# Antibody Fv replacements against an Aha1-like domain protein

The surface covered by this Fv is a patch of strands and loops with a helix at one edge, where exposed hydrophobic side chains lie among lysines and acidic residues. It belongs to an Activator of Hsp90 ATPase homologue 1/2-like C-terminal domain-containing protein. Every structure and binding outcome here comes from computation rather than experiment.

Target sequence: MINLVSIEEISEIDASAETVFNILNDNLNYPKWSLGAEEIKQIGEGKWLTKSRIGETTVTRKEAVPNERLIFTNEGSPFSEVGEFITPKGDGVEVMVRGTLKDDSMLEKVRKPTQEFLKSLKTYAEFLESGGNPDDYNKNELITIQ

Starting Fv: VH: DVQLQESGPSLVKPSQTLSLTCSVTGDYSFMFGWSWIRKFPGNRLEYMGYVESDRDTSYNPSLKSRISITRDTSKNQYYLDLNSVTTEDTATYYCANLFLSYWGQGTLVTVSA VL: DIVLTQSPATLSVTPGNSVSLSCRASQSVEHDLHWYQQKSHESPRLLIKYVNILESGIPSRFSGSGSGTDFTLSINSVETEDFGMYFCQQRYSNHRTFGGGTKLEIK

Backbone model:
């Protein structure tokens, strides 16, 4: 019997669903805003090679429903699947990230990077929504890590 | 930096099981998944298989009845077991990460009566 | 099995000249084709991943091209440390396979 463990992390973001979705669906731009992303290269249609603090992985986009969700599958990662879900909340959105683990021994290793991902997303999305110029954005100056 | 080191016997008799250990040291927190590769006399490389989790393994079809690749993450060790060896299994055995960007130094295993 | 055929089997070159090594796959491997170098008494070293992405620390005189079934490793201005064996590898299928290798040697 095999029981897969998932993590779920949530952030409320004061930006439109469209702003958030466009950030999440622009994988090559992740190094600009995500503290965890170092390098990203495209290696096929809907497929990227990523380098991050948790390692080097391949990521395949399986589903993209505009302004609602994205689903990715992964190789070389503790996650088999990552879902990013956007729902309206107040004047902004709630974003939930669900990571399905290949085994539960990885849970502590992925929790903090997942929280940092959402914090990176929130900071950048709210910067853009307030009229910020992407060319002025510096993720290392604007994102506070606990 | 990450280091991989193969260990195990250098001589195994035919029909026995070849058992090797890969020990990983250094900053391996960014790595997930491990491979075994062998090089035969004459410079032919063969990918033997990998393990990412207890349920996520893949084996070379020509070896699938004889091979097992397992892990003990608490010891940072990964294992190769190859059953029922013959002299044709004489090779240098390497452990590596899943994407083959980090390799051990290799260990020569001779199968001889 | 996906068979990778490398040619030539041996390539003799004077340092300073440029060379190209061929890898042909028996069926499409899309971009999941990788290149390794192995010098005498050393472990293999990853040079290029996913056809044309240079591994960190590899000199820029190495480059890769191709897609599908036909792939090329190029070495611009070969240096003496470049001599050795070169292997291609595909990871498109779960049964990952290597090519038979090309020996690069001094002329």
């Amino acid at each position: 019997m095999i029981n897969l463990v998932s993590i779920e992390e949530i952030s409320e973001i004061d930006a439109s669903a469209e702003t958030v979705f466009n950030i999440l669906n622009d994988n090559l731009n992740y190094p600009k805003w995500s503290l965890g992303a170092e390098e990203i290269k495209q290696i096929g249609e809907g497929k990227w090679l990523t380098k991050s603090r948790i390692g080097e992985t391949t990521v395949t986009r399986k589903e993209a429903v505009p302004n609602e969700r994205l689903i990715f599958t992964n190789e070389g990662s503790p996650f088999s699947e990552v879902g990013e879900f956007i729902t309206p909340k107040g004047d902004g959105v709630e974003v939930m990230v669900r990571g399905t683990l290949k085994d539960d021994s990885m849970l502590e290793k992925v929790r903090k990077p997942t929280q940092e991902f959402l914090k990176s997303l929130k900071t950048y999305a709210e910067f853009l929504e307030s009229g910020g110029n992407p060319d002025d954005y510096n993720k290392n100056e604007l994102i506070t890590i606990q | 930096d990450v280091q991989l080191q193969e260990s195990g016997p250098s001589l195994v008799k035919p029909s026995q099981t070849l058992s090797l250990t890969c020990s990983v040291t250094g900053d391996y927190s960014f790595m997930f998944g491990w491979s075994w590769i062998r090089k035969f006399p004459g410079n032919r490389l063969e990918y033997m298989g990998y393990v990412e989790s207890d349920r996520d393994t893949s084996y070379n079809p020509s070896l699938k009845s004889r091979i097992s690749i397992t892990r003990d993450t608490s010891k940072n060790q990964y294992y190769l077991d190859l059953n029922s060896v013959t002299t044709e299994d004489t090779a240098t055995y390497y452990c590596a990460n899943l994407f083959l960007s980090y390799w051990g130094q290799g260990t020569l295993v001779t199968v001889s009566a | 099995d996906i068979v990778l055929t490398q040619s030539p089997a041996t390539l003799s070159v004077t340092p300073g000249n440029s060379v190209s090594l061929s890898c042909r796959a028996s069926q499409s491997v899309e971009h999941d084709l990788h290149w390794y170098q192995q010098k005498s008494h050393e472990s293999p070293r990853l040079l290029i991943k996913y056809v044309n992405i240079l591994e960190s620390g590899i000199p820029s005189r190495f480059s890769g091209s191709g897609s599908g079934t036909d792939f090329t490793l190029s070495i611009n201005s070969v240096e003496t440390e470049d001599f050795g064996m070169y292997f291609c590898q595909q990871r498109y299928s779960n049964h990952r396979t290597f090519g038979g290798g090309t020996k690069l040697e001094i002329k």

Numbering is sequential along each chain. Antibody residues are marked VH or VL, and the parent sequence means the best design at the time of each trial.

At the start, VH Phe30 lay against target Ile54, VH Phe32 covered the target's Gly76–Pro78 loop, and VH Phe99 rested on target Thr57, Thr58, Glu75 and Gly76. VL Tyr50 sat on target Ile43 and Leu49.

## Trial 1: VH 29 and 99, VL 94

With VH Ser29→Ala, VH Phe99→Gln and VL Asn94→Gly, predicted binding was sharply reduced. The complex could not be modelled reliably. Only VH Phe99, in CDR-H3, had held steady contacts, so exchanging its broad ring for a flexible polar amide was the likeliest cause, though it was not tested alone.

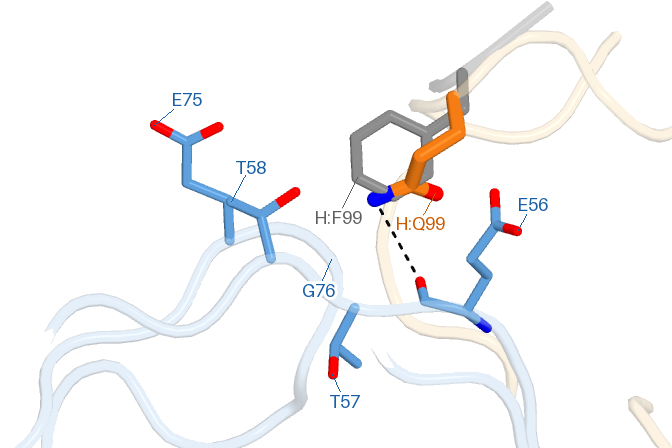
VH Phe99→Gln near target Thr57, Thr58, Glu75 and Gly76, with the old side chain gray, the new one orange and target residues blue. Each close-up shows one of several predicted models, with close polar atoms joined by dashes; the description keeps to bonds found in a majority of the models.

## Trial 2: VH 52

VH Glu52→Thr was predicted to be very harmful. This CDR-H2 glutamate had formed a salt bridge with target Lys102 and a hydrogen bond to the backbone of target Gly76. The variant had no dependable binding geometry, probably because threonine is uncharged and too short to fill the same role.

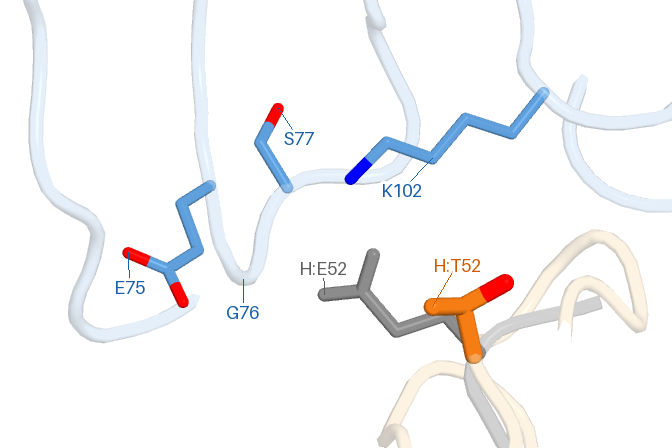
VH Glu52→Thr, overlaid on the parent's pose, near target Gly76 and Lys102.

## Trial 3: VH 53 and 56

Predicted binding was improved by VH Ser53→Gly with VH Asp56→Ala, and both were carried forward. In CDR-H2, position 53 grazed target Lys102 and Asp103 before and after, while position 56 lost its faint contact with Lys102.

The gains appeared next door. VH Asp54 made a main-chain hydrogen bond with target Lys102, despite coming near the like charge of target Asp103, and VH Arg55 bonded to the backbone of target Leu101. The smaller residues may have let the loop settle against the target's main chain, but their contributions could not be separated.

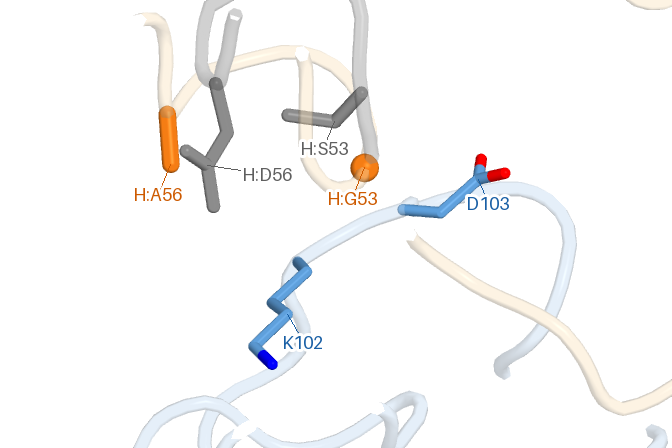
VH Ser53→Gly and VH Asp56→Ala beside target Lys102 and Asp103.

## Trial 4: VH 32

Predicted affinity rose with VH Phe32→Leu, which joined the parent sequence. The CDR-H1 phenylalanine had touched target Ser77, Pro78 and Met106; leucine kept the latter two and reached Asp103 instead of Ser77.

VH Phe30 gained contact with target Pro78 and Lys109, and VH Asp54 with target Asp103. Meanwhile, VH Arg55 lost its backbone bond and VH Leu98 drew away from target Glu75. A smaller hydrophobic side chain plausibly preserved the nonpolar contact while letting its neighbours fit more closely.

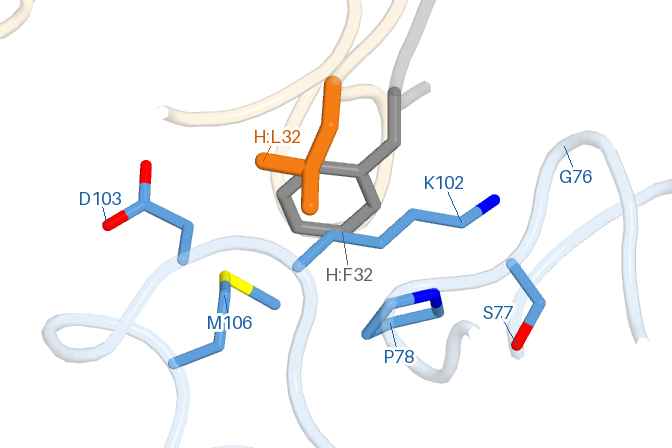
VH Phe32→Leu among target Ser77, Pro78, Asp103 and Met106.

## Trial 5: VH 31, 33 and 101

Together, VH Met31→Ser, VH Gly33→Arg and VH Ser101→Tyr made predicted affinity fall steeply. No credible complex emerged. None of the original residues had touched the target steadily, so lost contacts did not explain this. The replacements may have distorted CDR-H1 or CDR-H3, for instance by forcing arginine into a space that suited glycine.

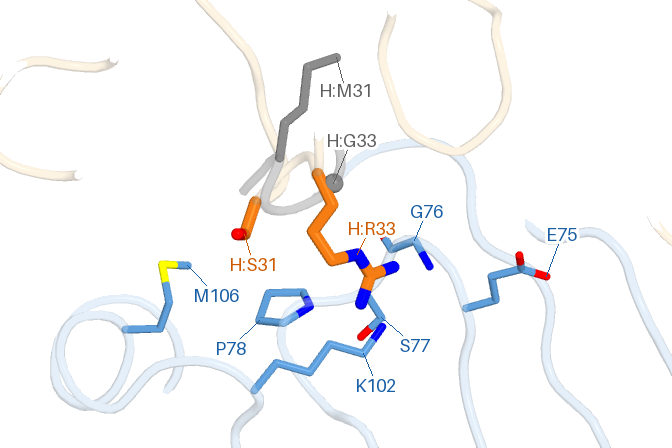
VH Gly33→Arg and VH Met31→Ser, overlaid on the parent's pose, near target Glu75–Pro78 and Met106.

## Trial 6: VH 32

VH Leu32→Lys greatly reduced predicted binding. Leucine had nestled against target Pro78, Asp103 and Met106, whereas the lysine variant could not be placed with confidence. Although Asp103 offered an opposite charge, the cost of putting a charged group against proline and methionine probably dominated.

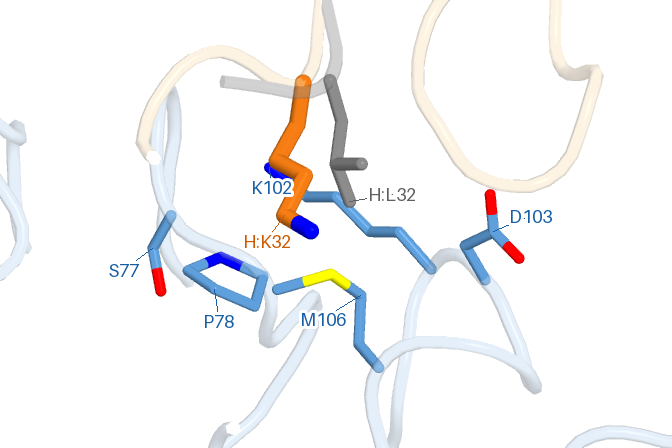
VH Leu32→Lys, overlaid on the parent's pose, near target Pro78, Asp103 and Met106.

## Trial 7: VH 33 and 99, VL 94

The combination of VH Gly33→Arg, VH Phe99→His and VL Asn94→Gly was predicted to be strongly harmful. Its docking was uncertain. Of these positions, only VH Phe99 had engaged the target, at Glu75 and Gly76. Histidine is smaller and more polar, and may have covered that spot poorly, but VH Arg33, also present in trial 5, was another suspect.

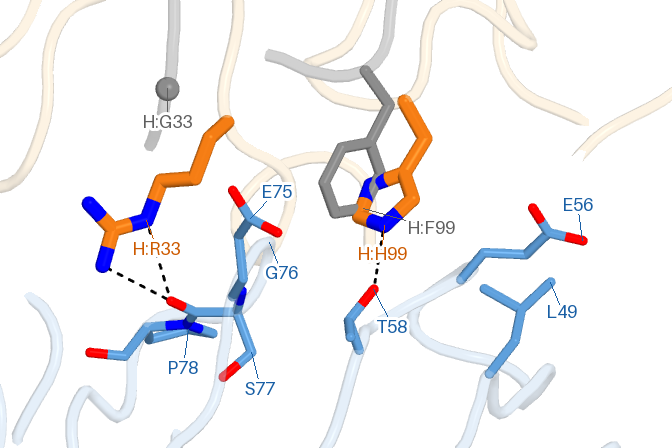
VH Phe99→His and VH Gly33→Arg near target Thr58, Glu75 and Gly76.

## Trial 8: VH 31, 99 and 101

Predicted affinity dropped far below that of the parent sequence with VH Met31→Ser, VH Phe99→His and VH Ser101→Tyr. Again there was no trustworthy model. The phenylalanine that covered target Glu75 and Gly76 was gone, but the other two replacements, at positions with no stable contact, had also featured in trial 5. The loss could not be assigned to any one of them.

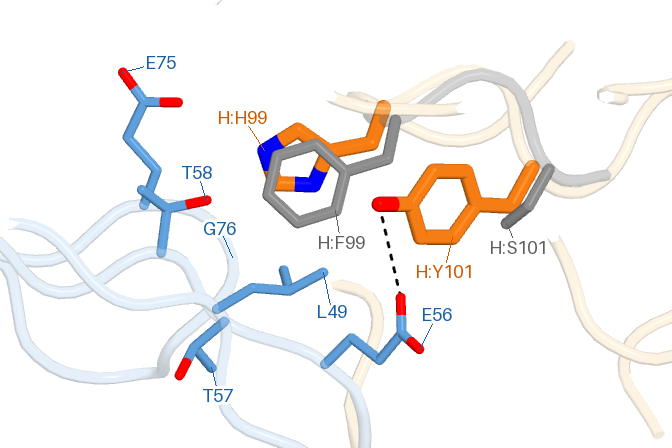
VH Phe99→His and VH Ser101→Tyr near target Thr57, Thr58, Glu75 and Gly76.

## Trial 9: VH 29 and 32, VL 32

For VH Ser29→Phe, VH Leu32→Glu and VL Asp32→Glu, predicted binding was reduced. VH Phe29 reached target Ile54, where serine had only brushed target Met106 and Lys109, and VL Glu32 in CDR-L1 gained a salt bridge to target Lys47.

However, VH Glu32 gave up leucine's contacts with target Pro78, Asp103 and Met106 and merely skimmed Gly76. VH Phe30 also lost target Lys109, and VH Asp54 its packing against target Asp103. These losses apparently outweighed the gains, consistent with VH position 32 disfavoring either charge.

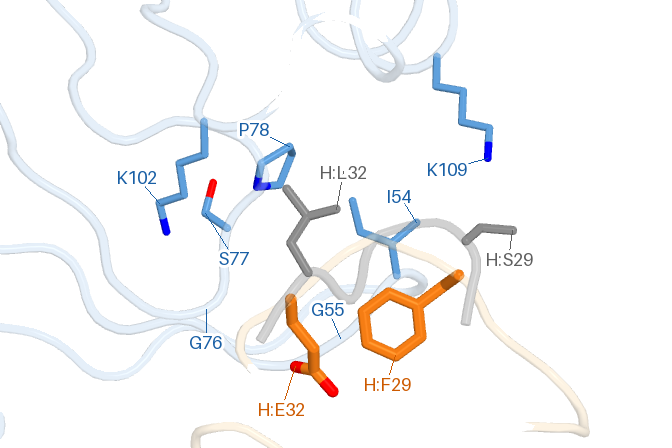
VH Leu32→Glu and VH Ser29→Phe near target Ile54, Gly76, Pro78 and Lys109.

## Trial 10: VH 98, VL 31 and 94

VH Leu98→Asn, VL His31→Asn and VL Asn94→Gly left predicted binding essentially unchanged, and the parent sequence was kept. VH position 98 lost a marginal contact with target Gly76. VL Asn31 hydrogen-bonded to the backbone of target Ile43, which histidine had only grazed, and VH Asp54 bonded to the backbone of target Asp104. Extra hydrogen bonds brought no net benefit here.

VL position 94 stayed clear of the target. Its glycine was tolerated in this set, making it a less likely culprit in trials 1 and 7.

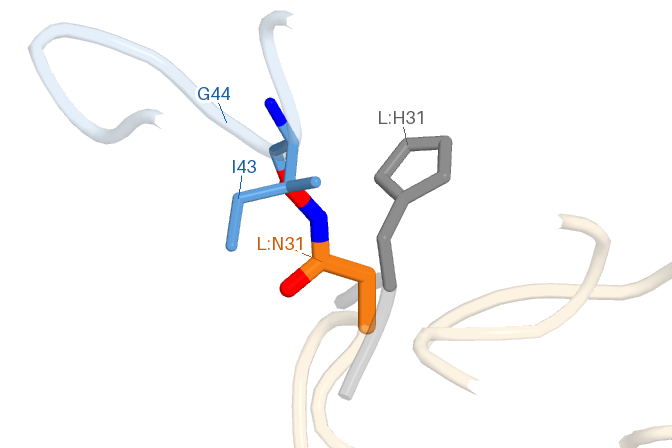
VL His31→Asn beside target Ile43 and Gly44.

## Trial 11: VH 55 and 98, VL 51

VH Arg55→Tyr, VH Leu98→Tyr and VL Val51→Ile were jointly predicted to be helpful, and all entered the parent sequence. VH Arg55 had by now no lasting contact, but tyrosine lay against target Ser80 and Lys102 and made a main-chain hydrogen bond with the latter. In CDR-H3, VH Tyr98 hydrogen-bonded to target Glu75 and covered Gly76, which leucine had scarcely reached. VL position 51 remained out of contact.

Nearby, VH Ser29 and VH Asp54 gained backbone hydrogen bonds with target Lys109 and Asp103, respectively, while Asp54 packed less against Asp103. VH Leu32 traded target Pro78 for Lys102, and VH Phe30 left target Met106. Tyrosine's flat ring and polar tip seemed well suited to this partly polar surface, although no replacement was isolated.

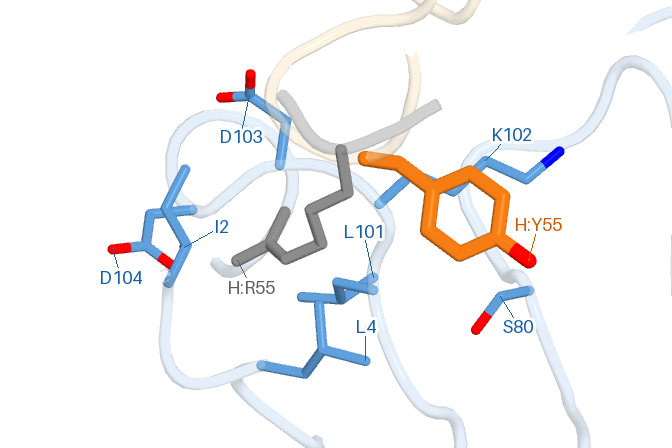
VH Arg55→Tyr near target Ser80 and Lys102.

## Trial 12: VH 55, 56 and 98

Predicted affinity fell drastically with VH Tyr55→Gly, VH Ala56→Ser and VH Tyr98→Glu. The variant had no well-defined placement. It lacked the rings that had covered target Ser80, Lys102 and Gly76, and VH Glu98 may have been repelled by target Glu75, tyrosine's former hydrogen-bond partner. VH Ala56 had no regular contact to lose.

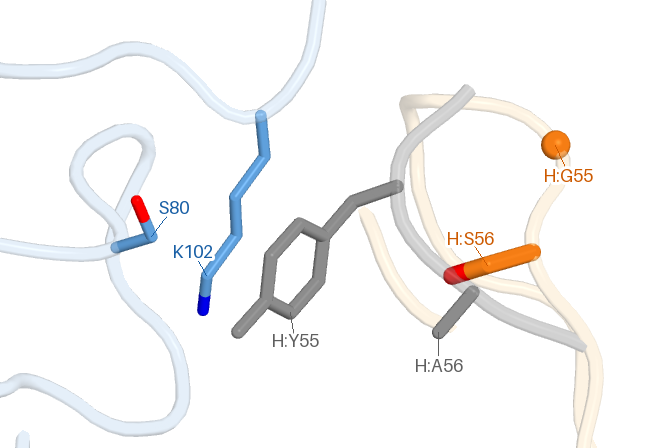
VH Tyr55→Gly and VH Ala56→Ser, overlaid on the parent's pose, near target Ser80 and Lys102.

## Trial 13: VH 52

VH Glu52→Leu was predicted to be severely harmful. Glutamate had both leaned on target Lys102 and paired with its charge, and with leucine the bound arrangement became unreliable. Since small polar and larger nonpolar replacements had both fared badly, the carboxylate was probably what mattered.

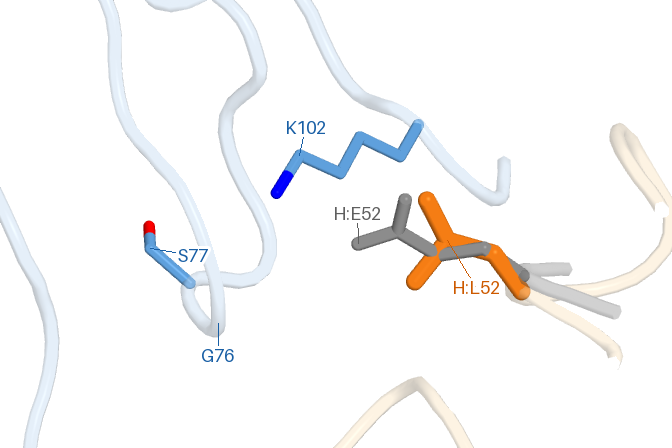
VH Glu52→Leu near target Gly76, Ser77 and Lys102.

## Trial 14: VH 55

On its own, VH Tyr55→Gly heavily reduced predicted binding. No convincing complex was obtained, so this replacement could by itself account for trial 12. Glycine can still form main-chain hydrogen bonds, but it offers no side chain to target Ser80 and Lys102 and may have loosened CDR-H2. Arginine had been workable earlier, suggesting a need for a substantial side chain rather than strictly a ring.

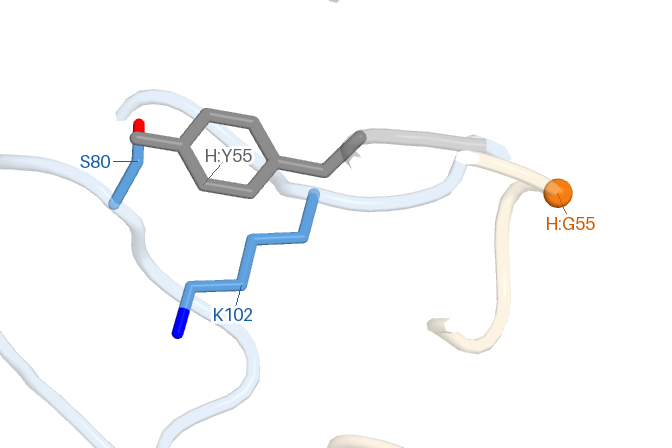
VH Tyr55→Gly, overlaid on the parent's pose, near target Ser80 and Lys102.

## What the predictions favor

The best design came from trial 11, with a confidently modelled interface and predicted binding far better than at the start. It carried VH Phe32→Leu, Ser53→Gly, Arg55→Tyr, Asp56→Ala and Leu98→Tyr, plus VL Val51→Ile.

Final Fv: VH: DVQLQESGPSLVKPSQTLSLTCSVTGDYSFMLGWSWIRKFPGNRLEYMGYVEGDYATSYNPSLKSRISITRDTSKNQYYLDLNSVTTEDTATYYCANYFLSYWGQGTLVTVSA VL: DIVLTQSPATLSVTPGNSVSLSCRASQSVEHDLHWYQQKSHESPRLLIKYINILESGIPSRFSGSGSGTDFTLSINSVETEDFGMYFCQQRYSNHRTFGGGTKLEIK

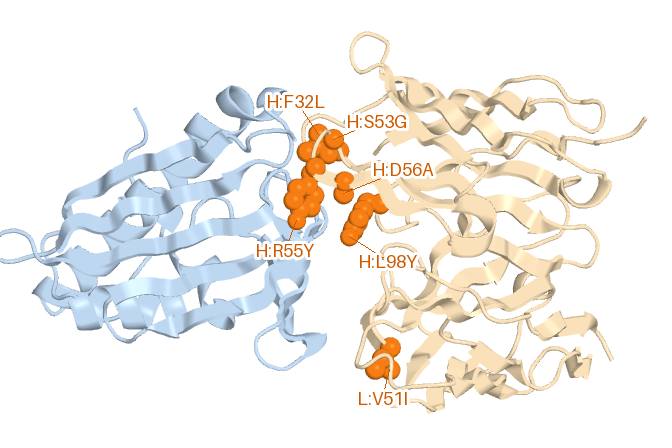
The final complex, with the target pale blue, the Fv pale orange and side chains that differ from the start as orange spheres.

The predictions favor building around target Lys102, with glutamate at VH 52 to pair with its charge, tyrosine at VH 55 to lie against it, and CDR-H2 bonded to its backbone. Small residues at VH 53 and 56 suited that arrangement. Beside target Met106, VH 32 did best with a hydrophobic side chain, leucine ahead of phenylalanine.

Around target Glu75 and Gly76, the models favor VH Tyr98 and VH Phe99, though that evidence came from combined replacements. VH Phe30 on target Ile54, Pro78 and Val110, and VL Tyr50 and Ile53 on target Leu49, supplied further nonpolar contact but were never varied.

The predictions argue against a charge at VH 32, an uncharged residue at VH 52 and glycine at VH 55. Less certainly, they also disfavor polar substitutes for VH Phe99, an acid at VH 98 and arginine at VH 33.